Biochemist: The target is a bacterial corrinoid adenosyltransferase: MKIYTRTGDRGETGLGDGRRVPKDSPRVATYGEVDELNSLIGVCLTTLTEPDLVALLGTIQDQLFTLQADLALPLSSKRPGKRITSEQVAGLEQAIDRYDAELEPLRSFILPGGSQAGALLHYARTVARRAERAVVHLQGVDPVNPQALIYLNRLSDLLFVLARWQNQRDGRPETPPTYA

The starting design is a 63-residue minibinder: SRRERRRLRREVRRLYRRYRRNRFLDPQARYLLRELARLNENPGSDLEDVRRLYRAVRFRIEQ

The two are predicted to dock like this:
């Protein structure tokens, strides 16, 4: 079996319910943004060694795969499909609280950087924010599972906390901007 | 001065009300906006600390 199908050669693709749309349609663009986010979390994982963090991000990758399918399947569709749940959002909130408890309160802005792992987590945070904006745009033109937007919002918060946590673990000080 | 403190307090409250529910603030900005509001309502807070944080948060949010 060939990995390529040629069905996308004219700038179109299929939705989860089989409809053909332009590849730049808001729905297609949105789950593509989530795919990039998920890939970047995979890059983060190549730099991480703490077992609980590795397990958490693995769970998040699995949930992002569900989110891609959720976004690809319009709410109007008769086809069954998996959707992001409020329990999965609560899991992100629990992780935020767990890791944030180990951090000093933030008292000034910090530049996104640090160790390789910390910097990549900051990068993933910004890609999550871009994916969130794509969901907002899609939501303006077609109904979306409300948990999808909430999930990405919480994930960007979590990635910020994890970037700070990882930098602390790696012995890297947080650098404020100088506004030069 | 008491006048500068009152003006700053009003400006912080206005910024907070305008942006407290903005879903597009980055996590850092959202956190610091809440911290700024907390410090602003604490009469023991140093005026220059509140002013410094206000300027940084406003600059970040209202670019």
């Amino acid at each position: 079996m060939k990995i390529y199908t040629r069905t996308g050669d004219r700038g179109e693709t299929g939705l989860g319910d089989g409809r053909r749309v332009p590849k730049d349609s808001p729905r297609v663009a949105t789950y593509g943004e989530v795919d990039e986010l998920n890939s970047l979390i995979g890059v983060c994982l190549t730099t991480l060694t703490e077992p609980d963090l590795v397990a958490l991000l693995g769970t998040i990758q699995d949930q992002l795969f569900t989110l891609q399918a959720d976004l690809a399947l319009p709410l109007s569709s008769k086809r069954p499909g998996k959707r992001i749940t409020s329990e999965q959002v609560a899991g992100l909130e629990q992780a935020i609280d767990r890791y944030d408890a180990e951090l000093e309160p933030l008292r000034s802005f910090i530049l996104p950087g640090g160790s390789q792992a910390g910097a990549l987590l900051h990068y993933a945070r910004t890609v999550a924010r871009r994916a969130e904006r794509a969901v907002v745009h899609l939501q303006g033109v077609d109904p979306v599972n409300p948990q999808a937007l909430i999930y990405l919002n919480r994930l960007s918060d979590l990635l910020f906390v994890l970037a700070r946590w990882q930098n602390q673990r790696d012995g890297r000080p947080e650098t404020p901007p100088t506004y030069a | 001065s008491r006048r500068e403190r009152r003006r700053l307090r009003r400006e912080v409250r206005r910024l907070y009300r305008r942006y407290r529910r903005n879903r597009f603030l980055d996590p850092q900005a959202r956190y610091l906006l809440r911290e700024l509001a907390r410090l602003n309502e604490n009469p023991g807070s140093d005026l220059e600390d509140v002013r410094r944080l206000y300027r940084a948060v406003r600059f970040r949010i209202e670019q």

How does it sit on the target?

Structural biologist: It has no reliable placement. All structures and outcomes here are computed, with each change judged from a predicted interface rather than measured. Residues numbered 100 or above are the target's, and the others we discuss are the binder's.

Biochemist: The first round is D26S/A29R, in a loop and the adjoining second helix. What happens?

Structural biologist: Neither original residue has a definite partner. The ranking is essentially unchanged, and the binder still finds no settled position.

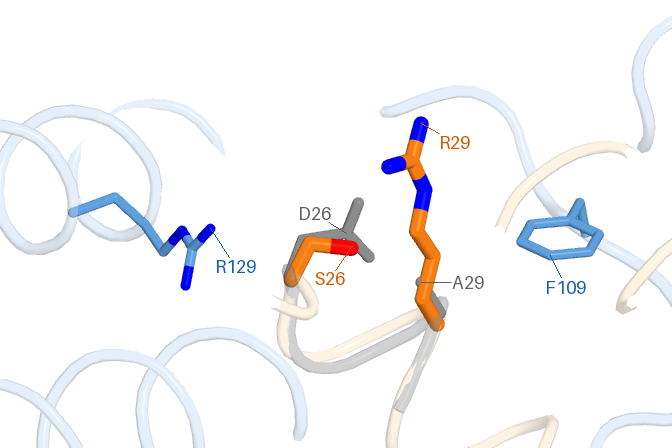
D26S/A29R with target F109 and R129; old side chains are gray, new ones orange and target residues blue. Only one of the repeated predictions is pictured each time, with dashes for its possible hydrogen bonds; only those that persist from model to model count as bonds in the text.

Biochemist: What about F59A, in the third helix?

Structural biologist: F59 has no assignable contact, and removing its ring makes little difference. The alanine finds no consistent partner.

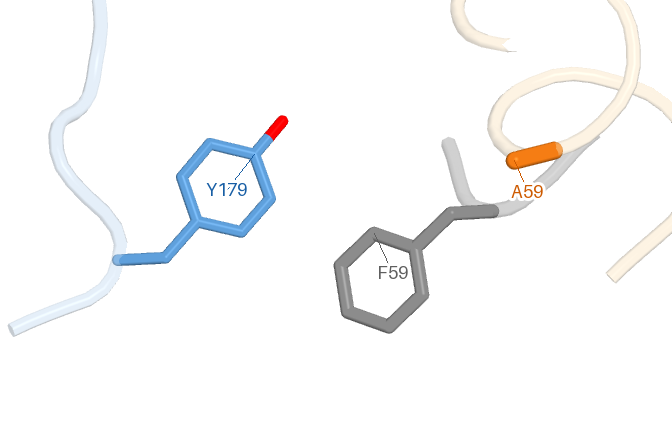
F59A with target Y179.

Biochemist: And R23I/F24Q, in the loop?

Structural biologist: Both positions start without clear contacts. The design ranks about level, although I23 rests against L149 and Q24 makes a backbone hydrogen bond to R129.

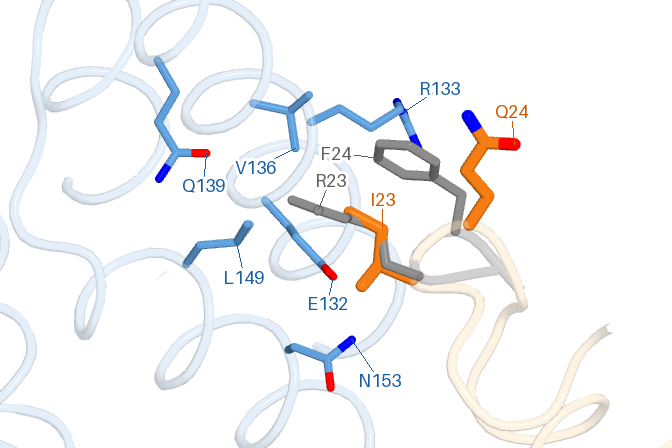
R23I/F24Q with target residues including E132, V136 and L149.

Biochemist: What does F24Y/R60F do?

Structural biologist: Neither F24 nor R60, in the third helix, has an established partner. The calculation shows no preference. Y24 makes a backbone hydrogen bond to R129 and touches V136, while F60 meets F109, all without evident benefit.

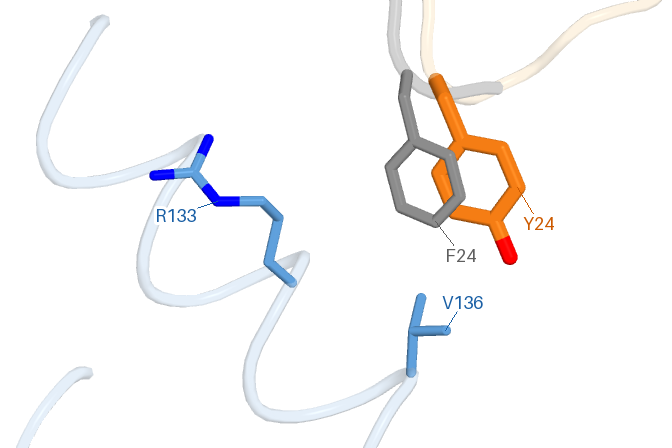
F24Y with target R133 and V136.

Biochemist: How about R23L/P27T?

Structural biologist: P27 begins the second helix and, like R23, has no defined contact. The ranking holds steady, so the starting design remains the current lead. L23 grazes E132 and N153, while T27 hydrogen-bonds to D157 and lies against F160.

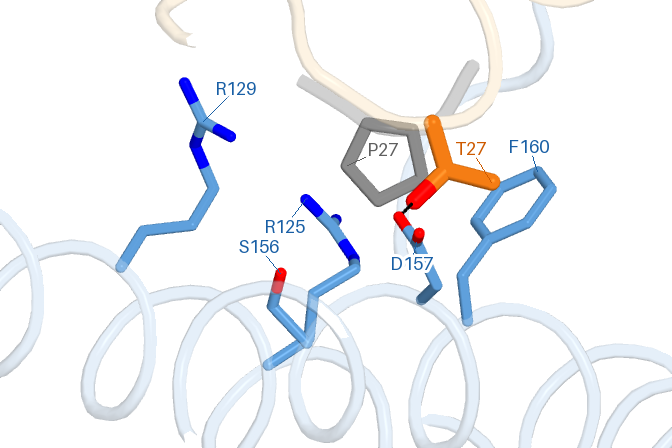
P27T with target residues including D157 and F160.

Biochemist: And P27A alone?

Structural biologist: With alanine replacing that same unplaced proline, the modelled interaction gets stronger, and this becomes the current lead. A27 sits against D157 and F160. A small side chain may fit this target helix best, though the threonine comparison is clouded by its accompanying change.

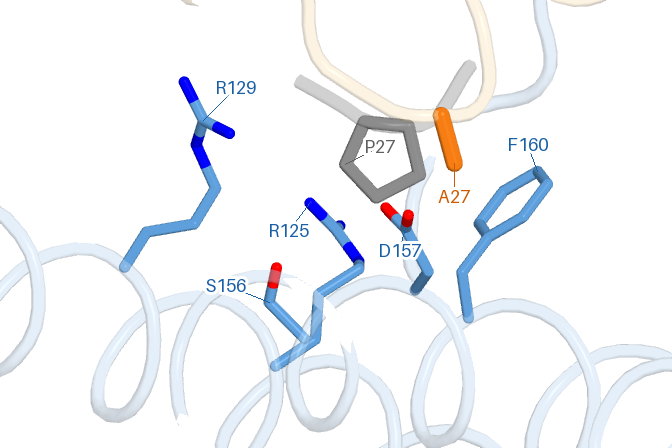
P27A with target R125, R129, S156, D157 and F160.

Biochemist: Building on that, what about Q28F/L53D?

Structural biologist: Q28, in the second helix, contacts L106, F109 and F160 and hydrogen-bonds to the I110 backbone. L53, in the third, just brushes R107. The pair ranks far lower, with no dependable placement. Phenylalanine cannot supply glutamine's hydrogen bond, but the new aspartate could also be responsible.

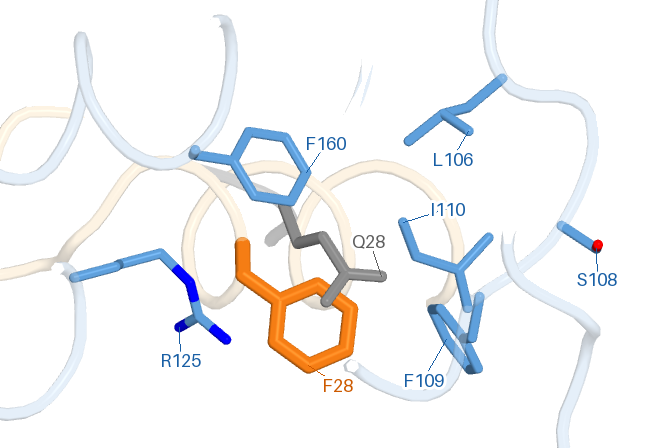
Q28F with target residues including F109, I110 and F160.

Biochemist: Back in the loop, how does R23H/D26L fare?

Structural biologist: R23 skims N153, and D26 lies against R129. The calculation disfavors the pair, and the binder's position becomes uncertain. Losing a negative charge beside the target's arginine may contribute.

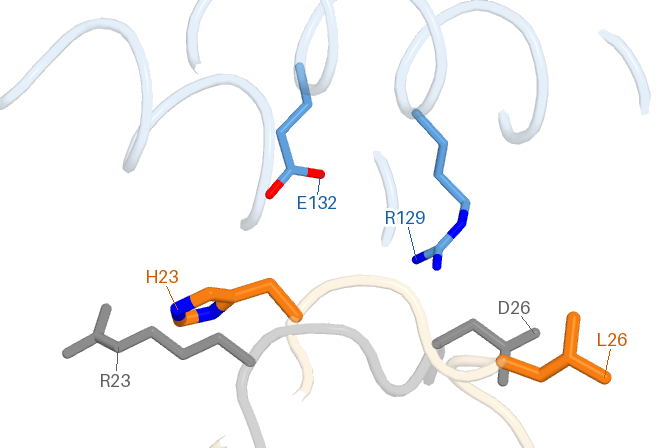
R23H/D26L with target R129 and E132.

Biochemist: What about L53F/A56E, both in the third helix?

Structural biologist: L53 only grazes R107, while A56 rests on F109. Together the changes are predicted to stabilize the complex greatly, and both join the current lead. F53 packs against R107. E56 keeps the F109 contact and hydrogen-bonds to S108, Y179 and the F109 backbone. Elsewhere, A27 shifts from D157 and F160 to R125 and S156, and L25 gains a backbone hydrogen bond to R129. The larger side chains probably reach the target's loops better, though their contributions cannot be separated.

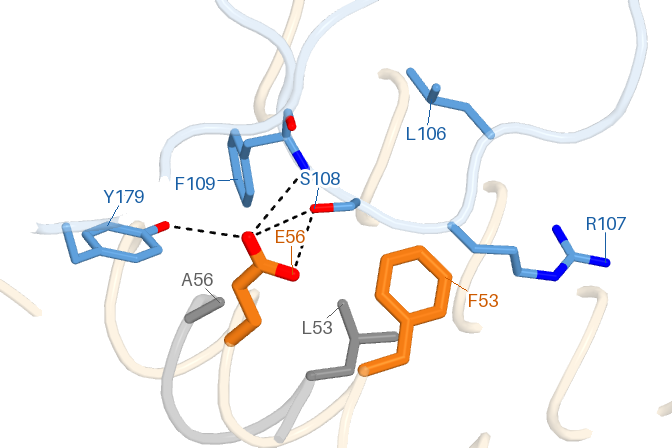
L53F/A56E with target L106, R107, S108, F109 and Y179.

Biochemist: What follows from R23W/R30T?

Structural biologist: R23 now makes a backbone hydrogen bond to R129. R30, in the second helix, sits near that like charge, but forms a salt bridge with D157 and hydrogen bonds with S156 and the N153 backbone. The modelled interaction gets much weaker, and no clear arrangement survives. Threonine is probably too short for that network, although the bulky tryptophan may also interfere.

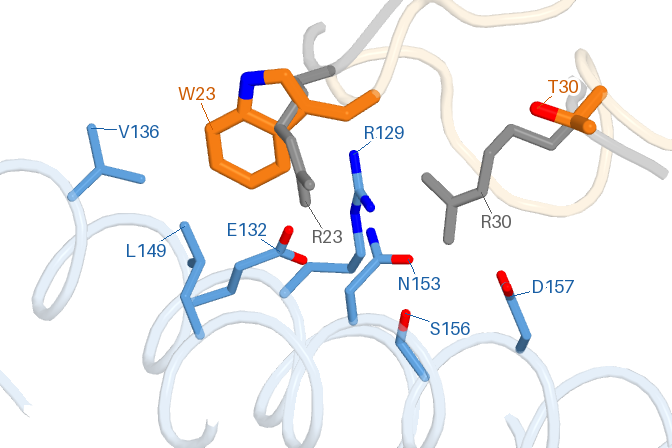
R23W/R30T with target residues including R129, N153, S156 and D157.

Biochemist: And F24D/L32I?

Structural biologist: F24 has a backbone hydrogen bond to R129, and L32, in the second helix, touches L106, S108 and F109. This design ranks far higher and becomes the current lead. D24 keeps the backbone bond, and I32 retains L106 and F109. F53 additionally reaches L106 and S108, while E56 packs against Y179. Aspartate may complement R129's charge, and isoleucine's shape may let the third helix settle closer, but neither effect is isolated.

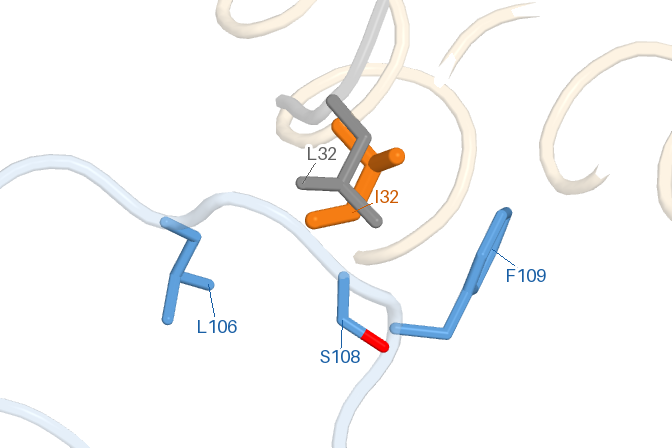
L32I with target L106, S108 and F109.

Biochemist: What happens with A27P/F59A?

Structural biologist: A27 sits against R125 and S156, and F59 against Y179. The combination is strongly disfavored. Proline touches more of the target, yet the D26 contact with R129 and the R30 bond to S156 disappear, and A59 loses Y179. Proline may displace its neighbors, and the ring at 59, dispensable in the unplaced starting design, may matter now.

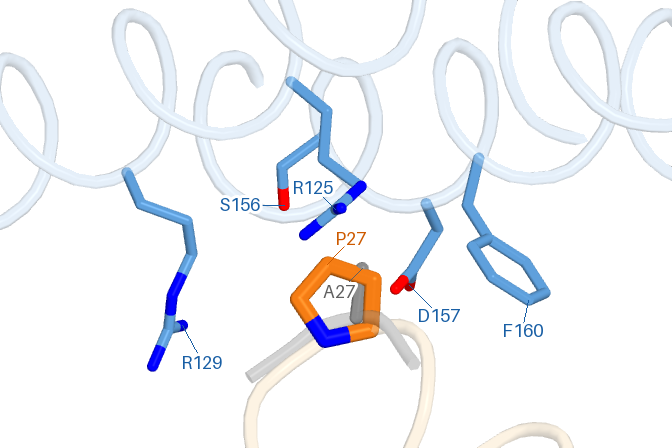
A27P with target residues including R125, R129 and S156.

Biochemist: How about A29L/R60D?

Structural biologist: A29 scarcely reaches F109, while R60 lies against F109 and Y179. These changes are predicted to destabilize the complex substantially. Both new residues touch F109, but D60 misses Y179, and E56 loses its bond to the F109 backbone. Crowding by leucine or repulsion between D60 and E56 could explain it.

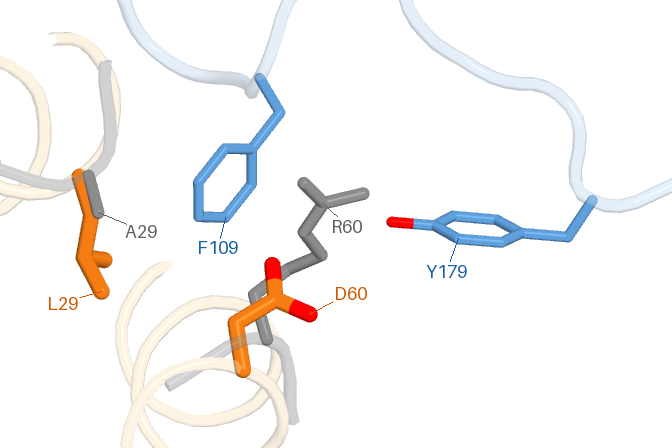
A29L/R60D with target F109 and Y179.

Biochemist: And I32L/L39A, within the second helix?

Structural biologist: I32 contacts L106 and F109, and L39 contacts R107. The design ranks lower. A39 hardly reaches R107, and F53 loses L106 and S108, although binder D49 and R52 gain polar contacts with R107. This fits the idea that isoleucine helps position F53, but trimming L39 may also cost something.

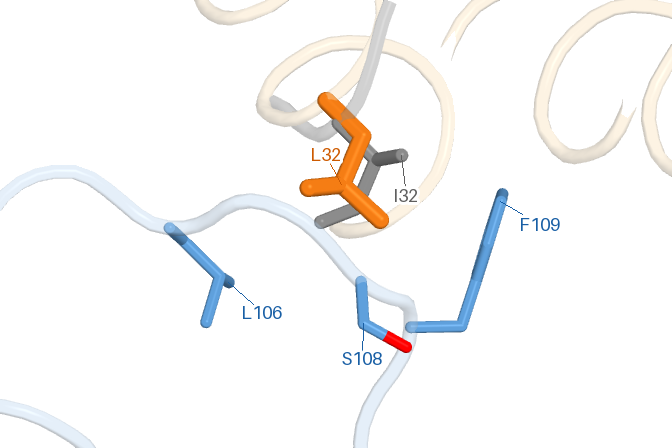
I32L with target L106, S108 and F109.

Biochemist: What does L25Y/F53E do?

Structural biologist: L25 makes its backbone bond to R129, and F53 spans L106, R107 and S108. The ranking falls sharply, and the binder has no trustworthy placement. Glutamate probably cannot replace the ring's broad packing, even beside an arginine, though tyrosine might also disturb the binder's loop.

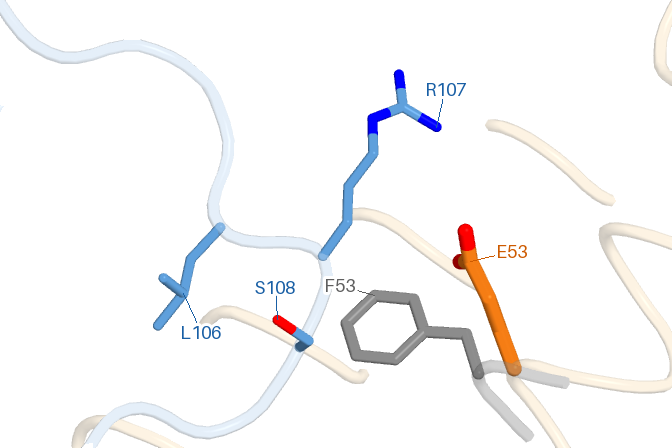
F53E with target L106, R107 and S108.

Biochemist: What about Y31M/L39I?

Structural biologist: Y31, in the second helix, nestles against L106, F160 and V161 and hydrogen-bonds to D100 and R164. L39 leans on R107. The modelled interaction becomes far weaker. M31 keeps only F160, I39 merely brushes R107, and binder residues 24 to 26 lose R129. Methionine lacks both the ring and the hydroxyl, which likely accounts for part of the loss.

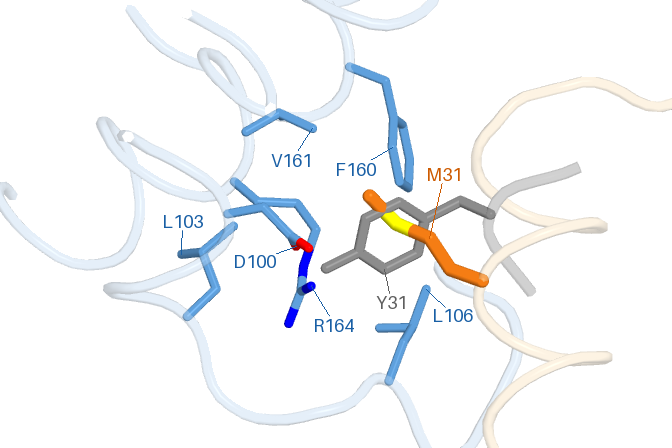
Y31M with target residues including D100, F160 and R164.

Biochemist: And F59L/R60N?

Structural biologist: Both original residues touch Y179, and R60 also meets F109. The ranking barely moves, so the current lead stays. L59 still contacts Y179, while N60 touches F109 and hydrogen-bonds to Y179. Keeping those partners may be enough.

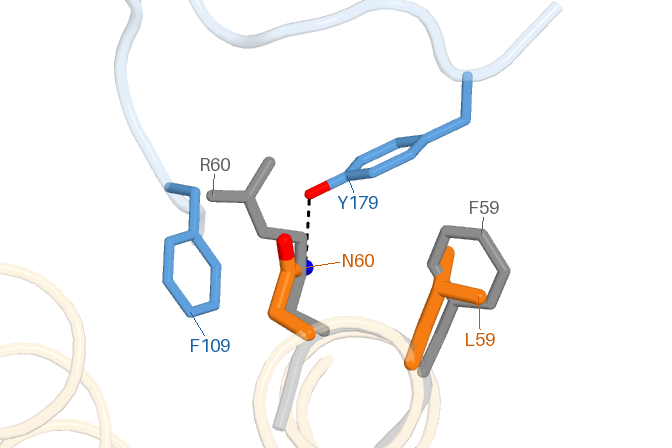
F59L/R60N with target F109 and Y179.

Biochemist: How does I32R/F53L fare?

Structural biologist: I32 and F53 together cover the target loop from L106 to F109. The calculation heavily disfavors the pair, leaving no reliable placement. Arginine may bury a charge among nonpolar groups, while leucine offers less surface than phenylalanine.

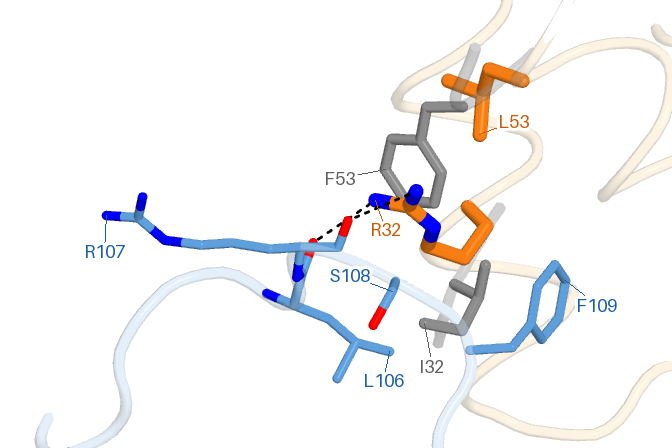
I32R/F53L with target L106, R107, S108 and F109.

Biochemist: Which design is best overall?

Structural biologist: The one carrying F24D/P27A/L32I/L53F/A56E, which ranks far above the start and has a confidently predicted interface.

Its sequence is: SRRERRRLRREVRRLYRRYRRNRDLDAQARYILRELARLNENPGSDLEDVRRFYREVRFRIEQ

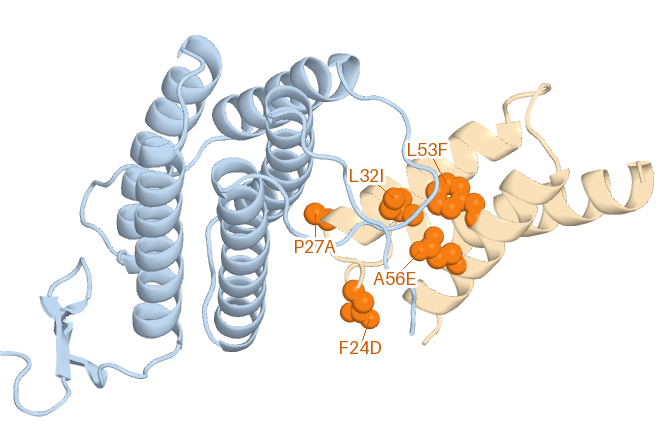
The final complex, with the target pale blue, the binder pale orange and side chains that differ from the start as orange spheres.

Biochemist: So what does this target want from a binder?

Structural biologist: The predictions favor a second helix with a small alanine at 27, glutamine at 28 bonding to the I110 backbone, arginine at 30 pairing with D157, and tyrosine at 31 bridging D100 and R164. R34 adds a salt bridge to D100, and E35 bonds to the L106 backbone. The preceding binder loop meets R129 with backbone hydrogen bonds and nearby aspartates.

Along the target's L106 to F109 loop, they favor nonpolar packing from I32, L39 and F53, plus hydrogen bonds from E56. Positions 59 and 60 tolerate some variation when contact with Y179 survives.

They argue against proline at 27, charges at 32 or 53, aspartate at 60, and removing the hydrogen-bonding networks at 28, 30 and 31. Most of that evidence comes from paired changes, so each individual preference remains an inference.